# A minibinder against a DUF458 domain-containing protein

The starting design was a 67-residue minibinder that lay across the β-strands of its target, a DUF458 domain-containing protein from the Patescibacteria group. All structures and binding changes described here were computed, and none was measured.

Target sequence: MFHSPTHGALELPQVRERILLFLAEEPERKYQLVVGTDSQPHNGSGVDFVTTIVIHRIGYGGIYFWQRVVNKKKYVLRQRMYEEETMSLAMAEIVLALLHKDGVTKYDVEIHVDIGQFGKTREMITEIVGMIRGSGYAVKIKPESYAASKIADRYT

Starting binder sequence: QNYFFEEPEFKDDPENPEESFKALKKEFKAFAKDYTDDKNSNEYKEFKLALGIIRSVMLGDDEEEDQ

The binder's second helix laid L49, A50, I53, I54 and V57 along the target's sheet. Near the start of that helix, binder E46 paired with target R68 and hydrogen-bonded to target W66, a tryptophan also contacted by binder F4, F28, F47 and A50. A short binder strand carrying F10 and D12 met the target around H56 and G62, while the binder's N-terminal loop made scattered contacts. Each variant was compared with the template, the best design up to that point.

## 1. L49A

The L49A variant's affinity was estimated to be close to that of the template. In the second helix, leucine had touched target D38, S39, Q40 and V50, whereas alanine reached only V50. The lost contacts, all with polar residues, apparently contributed little. The template kept leucine.

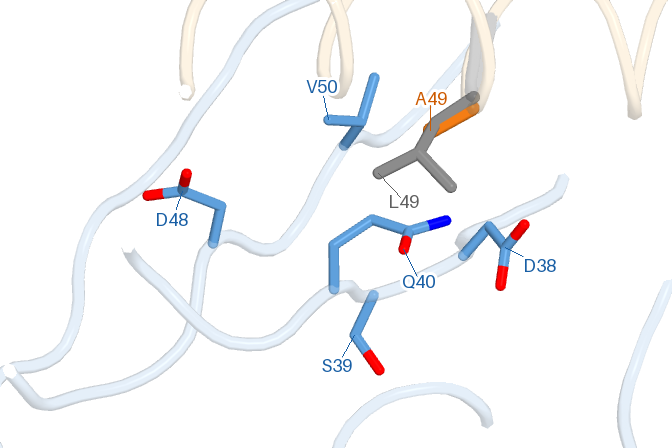
L49A beside target D38, S39, Q40 and V50, with the old side chain in gray, the new one in orange and target residues in blue. Dashes in these pictures mark polar contacts in a single prediction; only those that persist from model to model count as bonds in the text.

## 2. A50F

Versus the template, A50F was predicted to bind worse. This second-helix alanine had rested against target W66, and with phenylalanine the binder could not be placed reliably. The ring was probably too large for the space between helix and sheet, and the mutation was dropped.

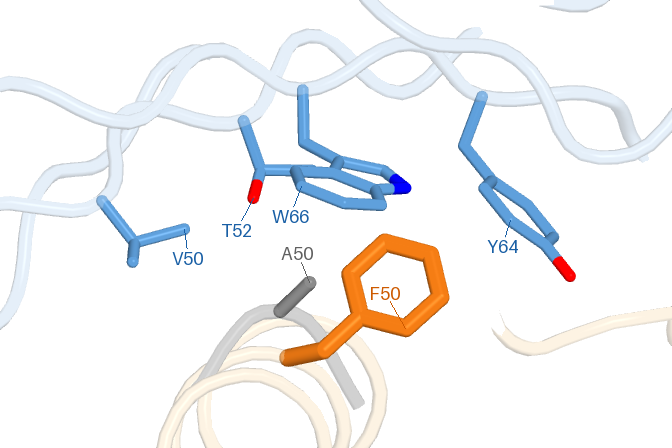
Binder mutation A50F among target V50, T52, Y64 and W66.

## 3. K45I+E46A

After K45I+E46A, the modelled binder held the target about as tightly as the template did. Isoleucine still touched target Q40 but lacked lysine's hydrogen bond to target N43. Alanine remained against target W66 and R68, without glutamate's hydrogen bond or salt bridge. Elsewhere, binder E7 gained a hydrogen bond to target W66 as binder F28 lost contact with it. Such rearrangements may have offset the losses, and neither mutation was kept.

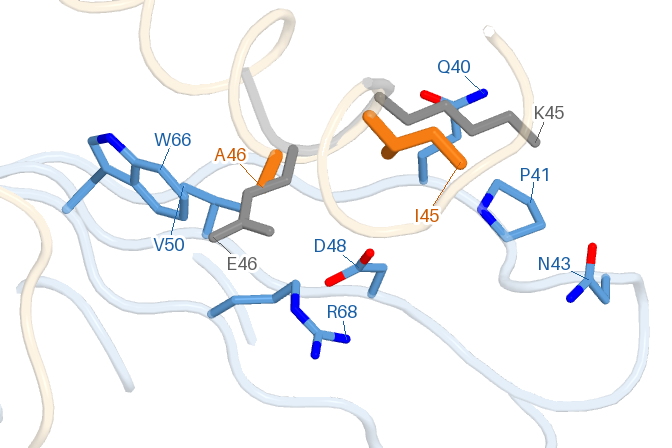
K45I+E46A with target Q40, N43, W66 and R68.

## 4. D61E

For the D61E variant, the predicted strength of binding persisted. Neither acid made a steady target contact from this position in the binder's C-terminal loop, so the extra methylene presumably had nothing to engage. The template was unchanged.

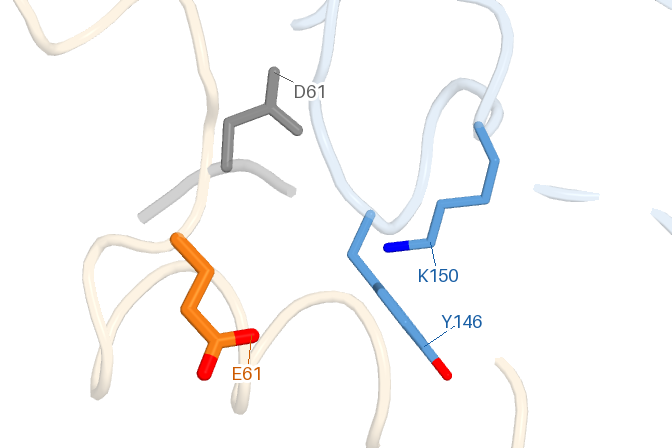
D61E with target Y146 and K150.

## 5. F10S

The F10S variant's affinity was estimated to be lower than the template's. From the binder's strand, phenylalanine had nestled against target V54, H56, G61, G62 and Y64, with a backbone hydrogen bond to G62. The serine variant had no dependable bound arrangement. Serine could in principle make the same backbone bond, so the missing ring was the likelier cause. F10 stayed.

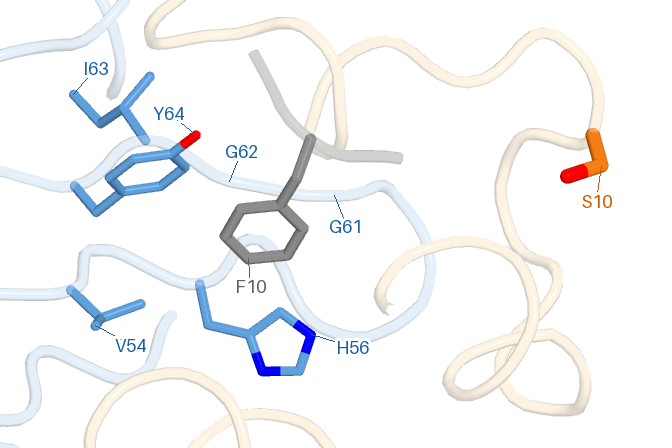
F10S, laid onto the template's pose, with target V54, H56, G62 and Y64.

## 6. I53F

Compared with the template, I53F was predicted to bind better. In the second helix, isoleucine had contacted target G36 and T52. Phenylalanine kept both and also reached target V34, V35, V54 and D114. A glycine in a sheet leaves a hollow among its neighbours' side chains, and the ring probably filled the one over target G36 more completely. This variant became the template.

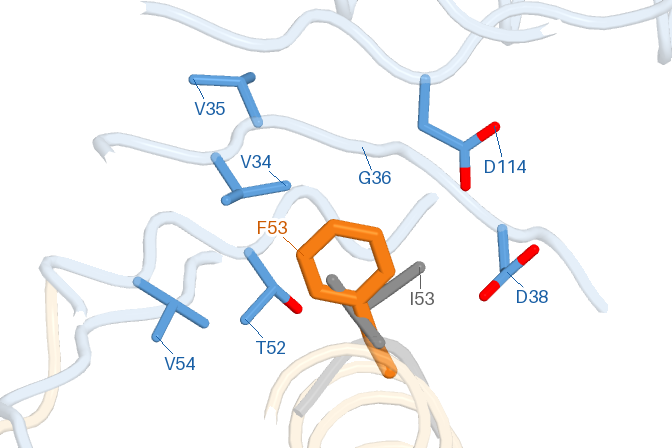
Binder mutation I53F with target V34, G36, T52, V54 and D114.

## 7. D12E

After D12E, the binder was expected to hold on about as tightly as the template. Both acids hydrogen-bonded from the binder's strand to target H56 and lay against target G59 and Y60. The longer glutamate bonded to the target backbone at G61 in place of G59, suggesting that this turn could accommodate either length. Aspartate was retained.

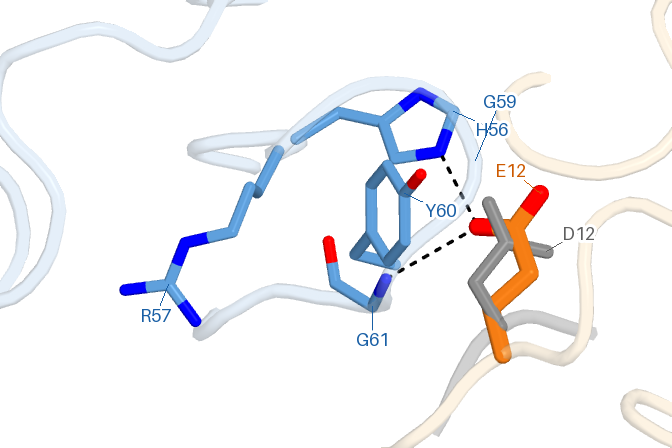
D12E beside target H56, G59, Y60 and G61.

## 8. N42D+F53I

For N42D+F53I, the computed strength of binding shrank. Binder N42, at the start of the second helix, had hydrogen-bonded to target H42 and the backbone of target N43, while binder F53 had covered target G36. The new contacts were uncertain because the variant could not be positioned with confidence. Reversing I53F plausibly explained the decline, leaving the effect of N42D unknown. Both were discarded.

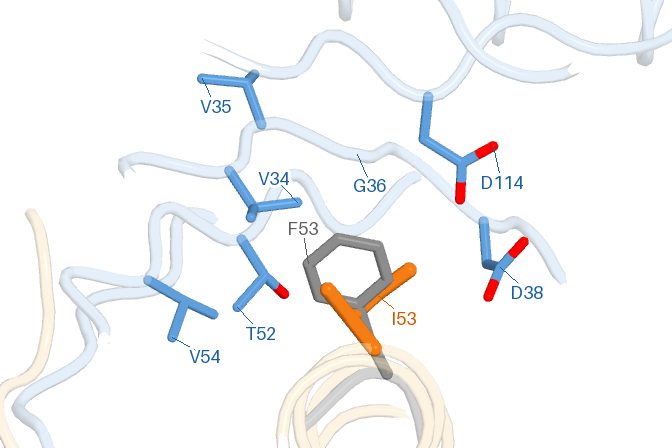
Binder mutation F53I with target V34, G36, T52 and V54.

## 9. N2V

The N2V variant's estimated affinity was close to the template's. Neither asparagine nor valine made lasting contact from this spot near the binder's N-terminus, so the added hydrophobic surface seemingly found no partner. The mutation was not carried forward.

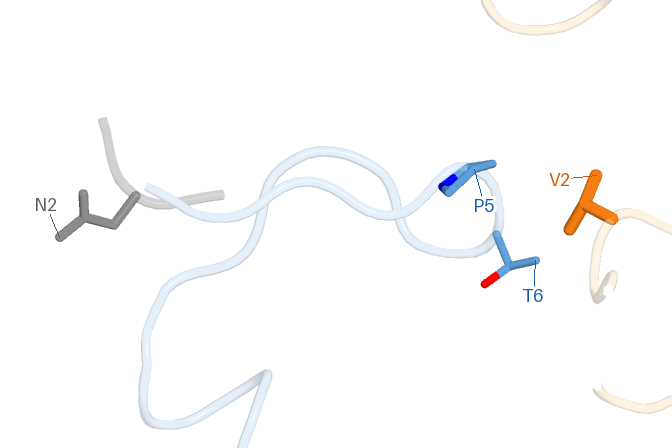
N2V with target P5 and T6, the old binder laid onto the new pose.

## 10. D34Q+A50V

Versus the template, D34Q+A50V was computed to bind better. Binder position 34, in the first helix, had no steady target contact before or after. At binder position 50, valine rested on target W66 as alanine had. A modestly larger side chain may have filled space that phenylalanine had overfilled, although neither mutation was tested alone. Both entered the template, joining I53F.

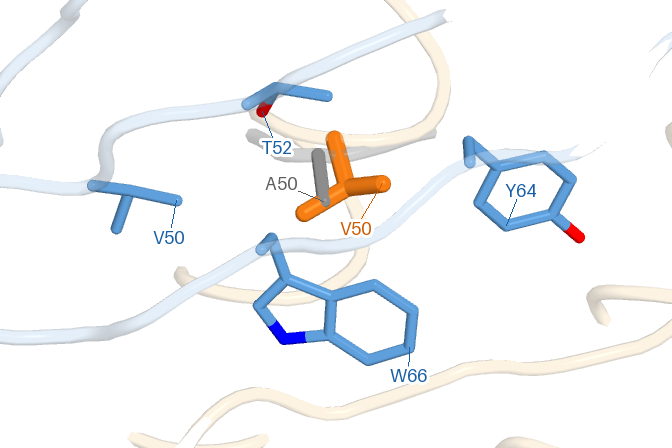
Binder mutation A50V among target V50, T52, Y64 and W66.

## 11. E6L+F47V

After E6L+F47V, the modelled binder held the target more loosely than the template did. In the template, binder loop residue E6 formed a salt bridge with target R18, and F47 in the second helix leaned on target W66. Neither replacement maintained a target contact. Binder F28 also lost touch with target W66, and binder E46 with target V50. The broken charge pair, the thinner packing or both could have been responsible, and the pair was dropped.

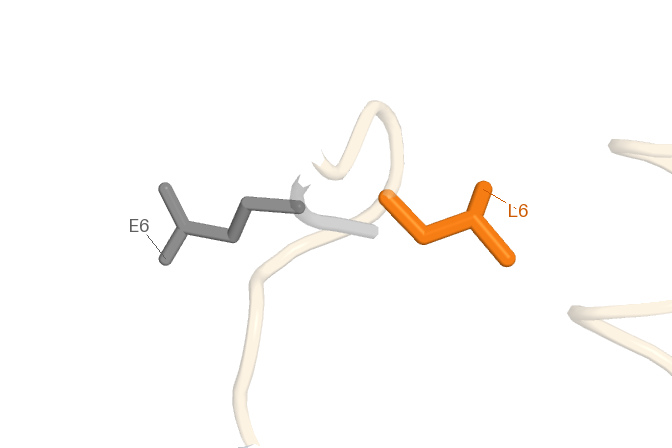
E6L, with the old binder laid onto the new pose and no target residue near enough to draw.

## 12. G52K

With G52K, the predicted strength of binding held steady. Glycine in the second helix had made no steady contact, whereas lysine formed a salt bridge with target D38. Surface charge pairs often barely repay the cost of displacing water and ordering a flexible side chain, which may have applied here. The template kept glycine.

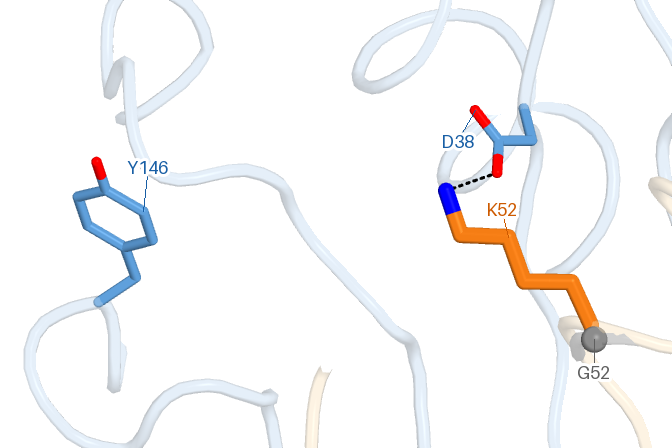
G52K with target D38 and Y146.

## 13. E46K

The E46K variant's affinity was estimated to be far lower than the template's. Lysine still lay against target V50, W66 and R68, but the hydrogen bond to W66 vanished, and the salt bridge to R68 gave way to neighbouring positive charges. Binder F28 and F31 also lost contact with target W66. Since alanine had been tolerated here alongside K45I, repulsion probably added considerably to the cost of removing the acid. E46 stayed.

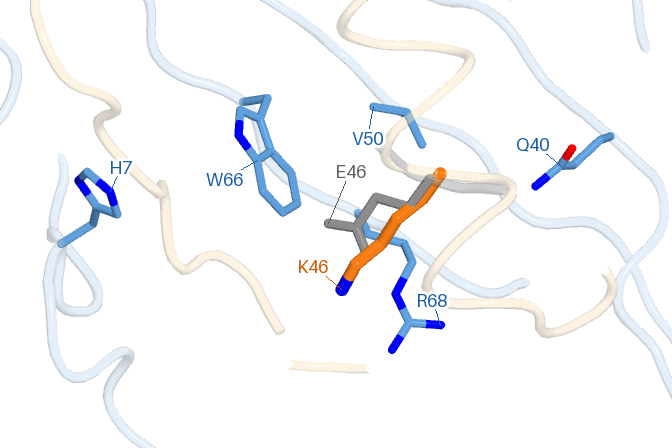
E46K with target V50, W66 and R68.

## 14. E46S+L59F

Relative to the template, E46S+L59F was predicted to bind worse. Serine hydrogen-bonded to target R68 but gave up glutamate's salt bridge and its contacts with target V50 and W66. Binder position 59, late in the second helix, had no steady contact in either form. The shorter side chain at 46 was a plausible cause, but the neutral result for K45I+E46A on an earlier template left room for a contribution from L59F. Neither was kept.

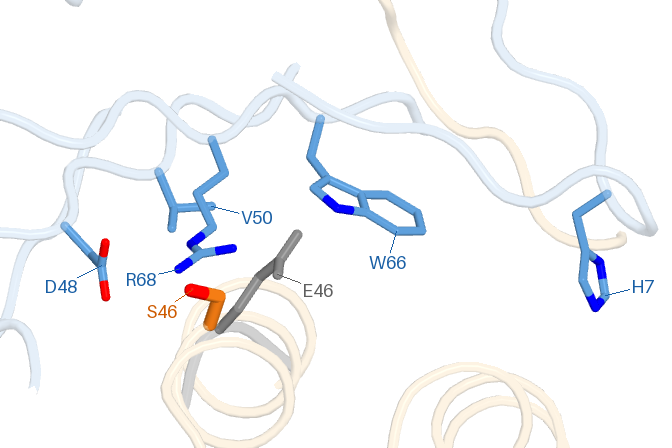
E46S with target V50, W66 and R68.

## 15. E7G

After E7G, the binder was predicted to hold the target far more tightly than the template did. In the template's N-terminal loop, glutamate had no steady partner, and glycine only grazed target Y64 and W66. Elsewhere, binder Y3 gained contact with target A9, and binder D12 formed a backbone hydrogen bond with target Y60. Glycine's own contacts did not explain so large a gain. Its small size and backbone freedom may have let the loop settle against the target. E7G joined the template.

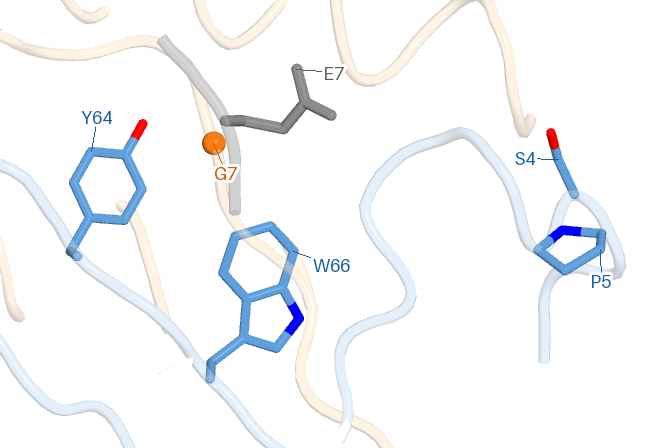
E7G with target S4, P5, Y64 and W66.

## 16. G7M+P8Y

For G7M+P8Y, the computed strength of binding fell sharply. Methionine reached target R18, I63 and F65. Tyrosine made a backbone hydrogen bond to target Y64, as proline had, and added packing against target Y64 and W66. However, binder E9 lost its salt bridge to target R18, binder Y3 left target A9, and binder D12 no longer packed against target H56. The glycine–proline pair may have supported a loop shape worth more than the new contacts, and it was retained.

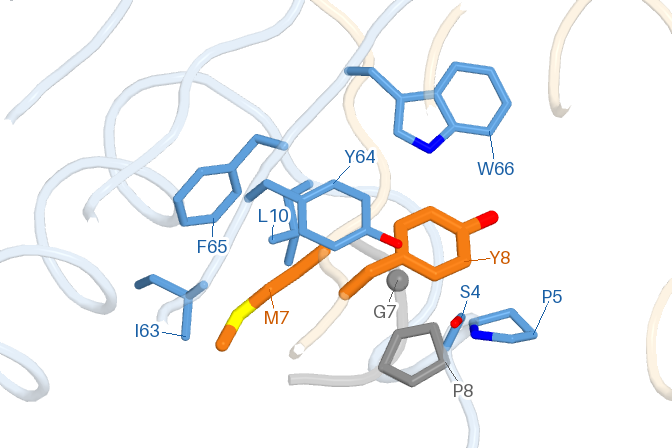
G7M+P8Y with target I63, Y64, F65 and W66.

## 17. D61W

The D61W variant's affinity was estimated to be near the template's. Aspartate had only brushed target K142, and tryptophan found no steady contact. Like D61E, this suggested that the position lay outside the working interface. The template was unchanged.

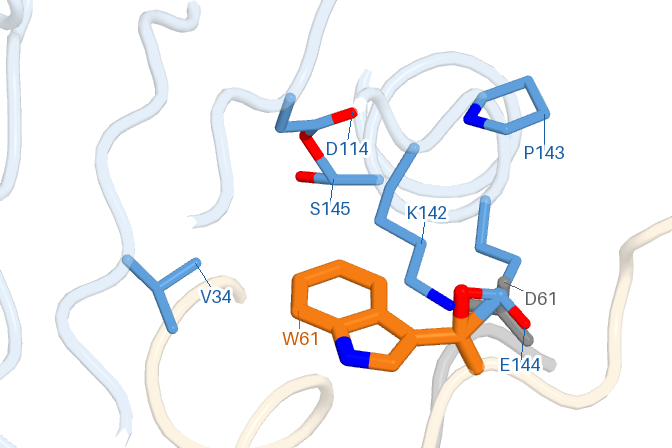
D61W with target K142, P143, E144 and S145.

## 18. D12E

Versus the template, which now carried G7, D12E was predicted to bind equally well. Glutamate preserved the hydrogen bond to target H56 but exchanged bonds with the target backbone at G59 and Y60 for one at G61. Small shifts elsewhere, including new contact between binder P14 and target Y60, may have balanced the exchange. Aspartate again stayed.

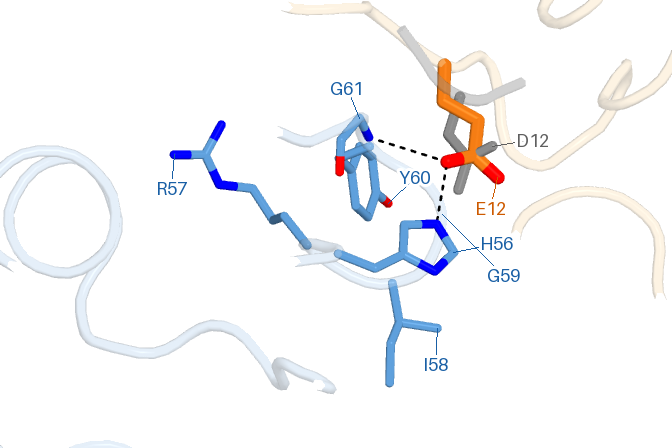
D12E with target H56, G59, Y60 and G61.

## 19. F31W

After F31W, the modelled binder held on about as tightly as the template. Either ring reached from the first helix to target W66, and the larger one gained no new partner, while binder D12 lost its packing against target G61. Phenylalanine appeared sufficient and was kept.

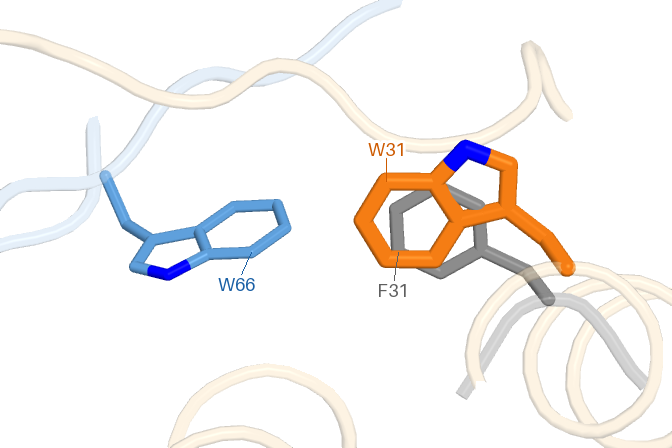
F31W beside target W66.

## What the target wants from a binder

The best design was variant 15, which carried E7G+D34Q+A50V+I53F. It was predicted to bind far better than the starting design, and its interface was modelled with confidence.

Final binder sequence: QNYFFEGPEFKDDPENPEESFKALKKEFKAFAKQYTDDKNSNEYKEFKLVLGFIRSVMLGDDEEEDQ

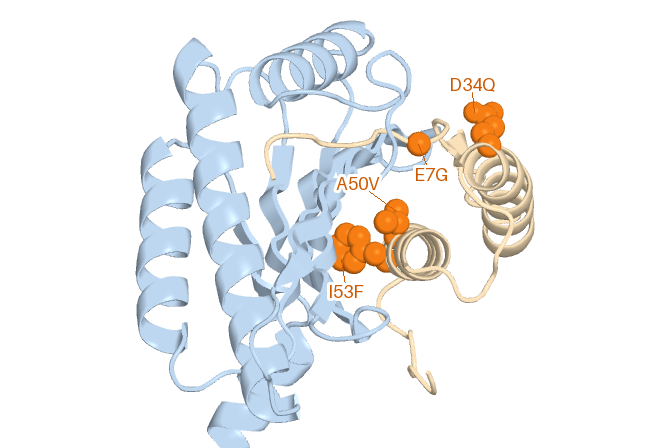
The final complex, with the target in pale blue, the binder in pale orange and the side chains that differ from the start as orange spheres.

The predictions favored hydrophobic side chains sized to the target's sheet. These included phenylalanine at binder position 53, over target G36, and another at position 10, against target V54, H56 and Y64. Target W66 was surrounded by binder F5, F28, F31, F47 and V50. Binder position 50 appeared to need a compact residue, with valine favored in the company of D34Q.

They also favored glutamate at binder position 46, facing target R68 and W66, and glycine at position 7, followed by proline. In the final model, that loop paired the backbones of binder F4 and F5 with target L10 and W66, while binder E6 and E9 formed salt bridges with target R18. Either acid served at binder position 12, and either tested ring at 31. The mutations tried at binder positions 2, 49, 52 and 61 made little predicted difference.

The predictions argued most strongly against a positive charge at binder position 46 and against bulky replacements for the glycine–proline pair. They also disfavored a ring at 50, loss of the ring at 10 or 53, and removal of E6 and F47 together. Added contacts alone did not ensure better predicted binding, particularly when existing ones were lost in exchange.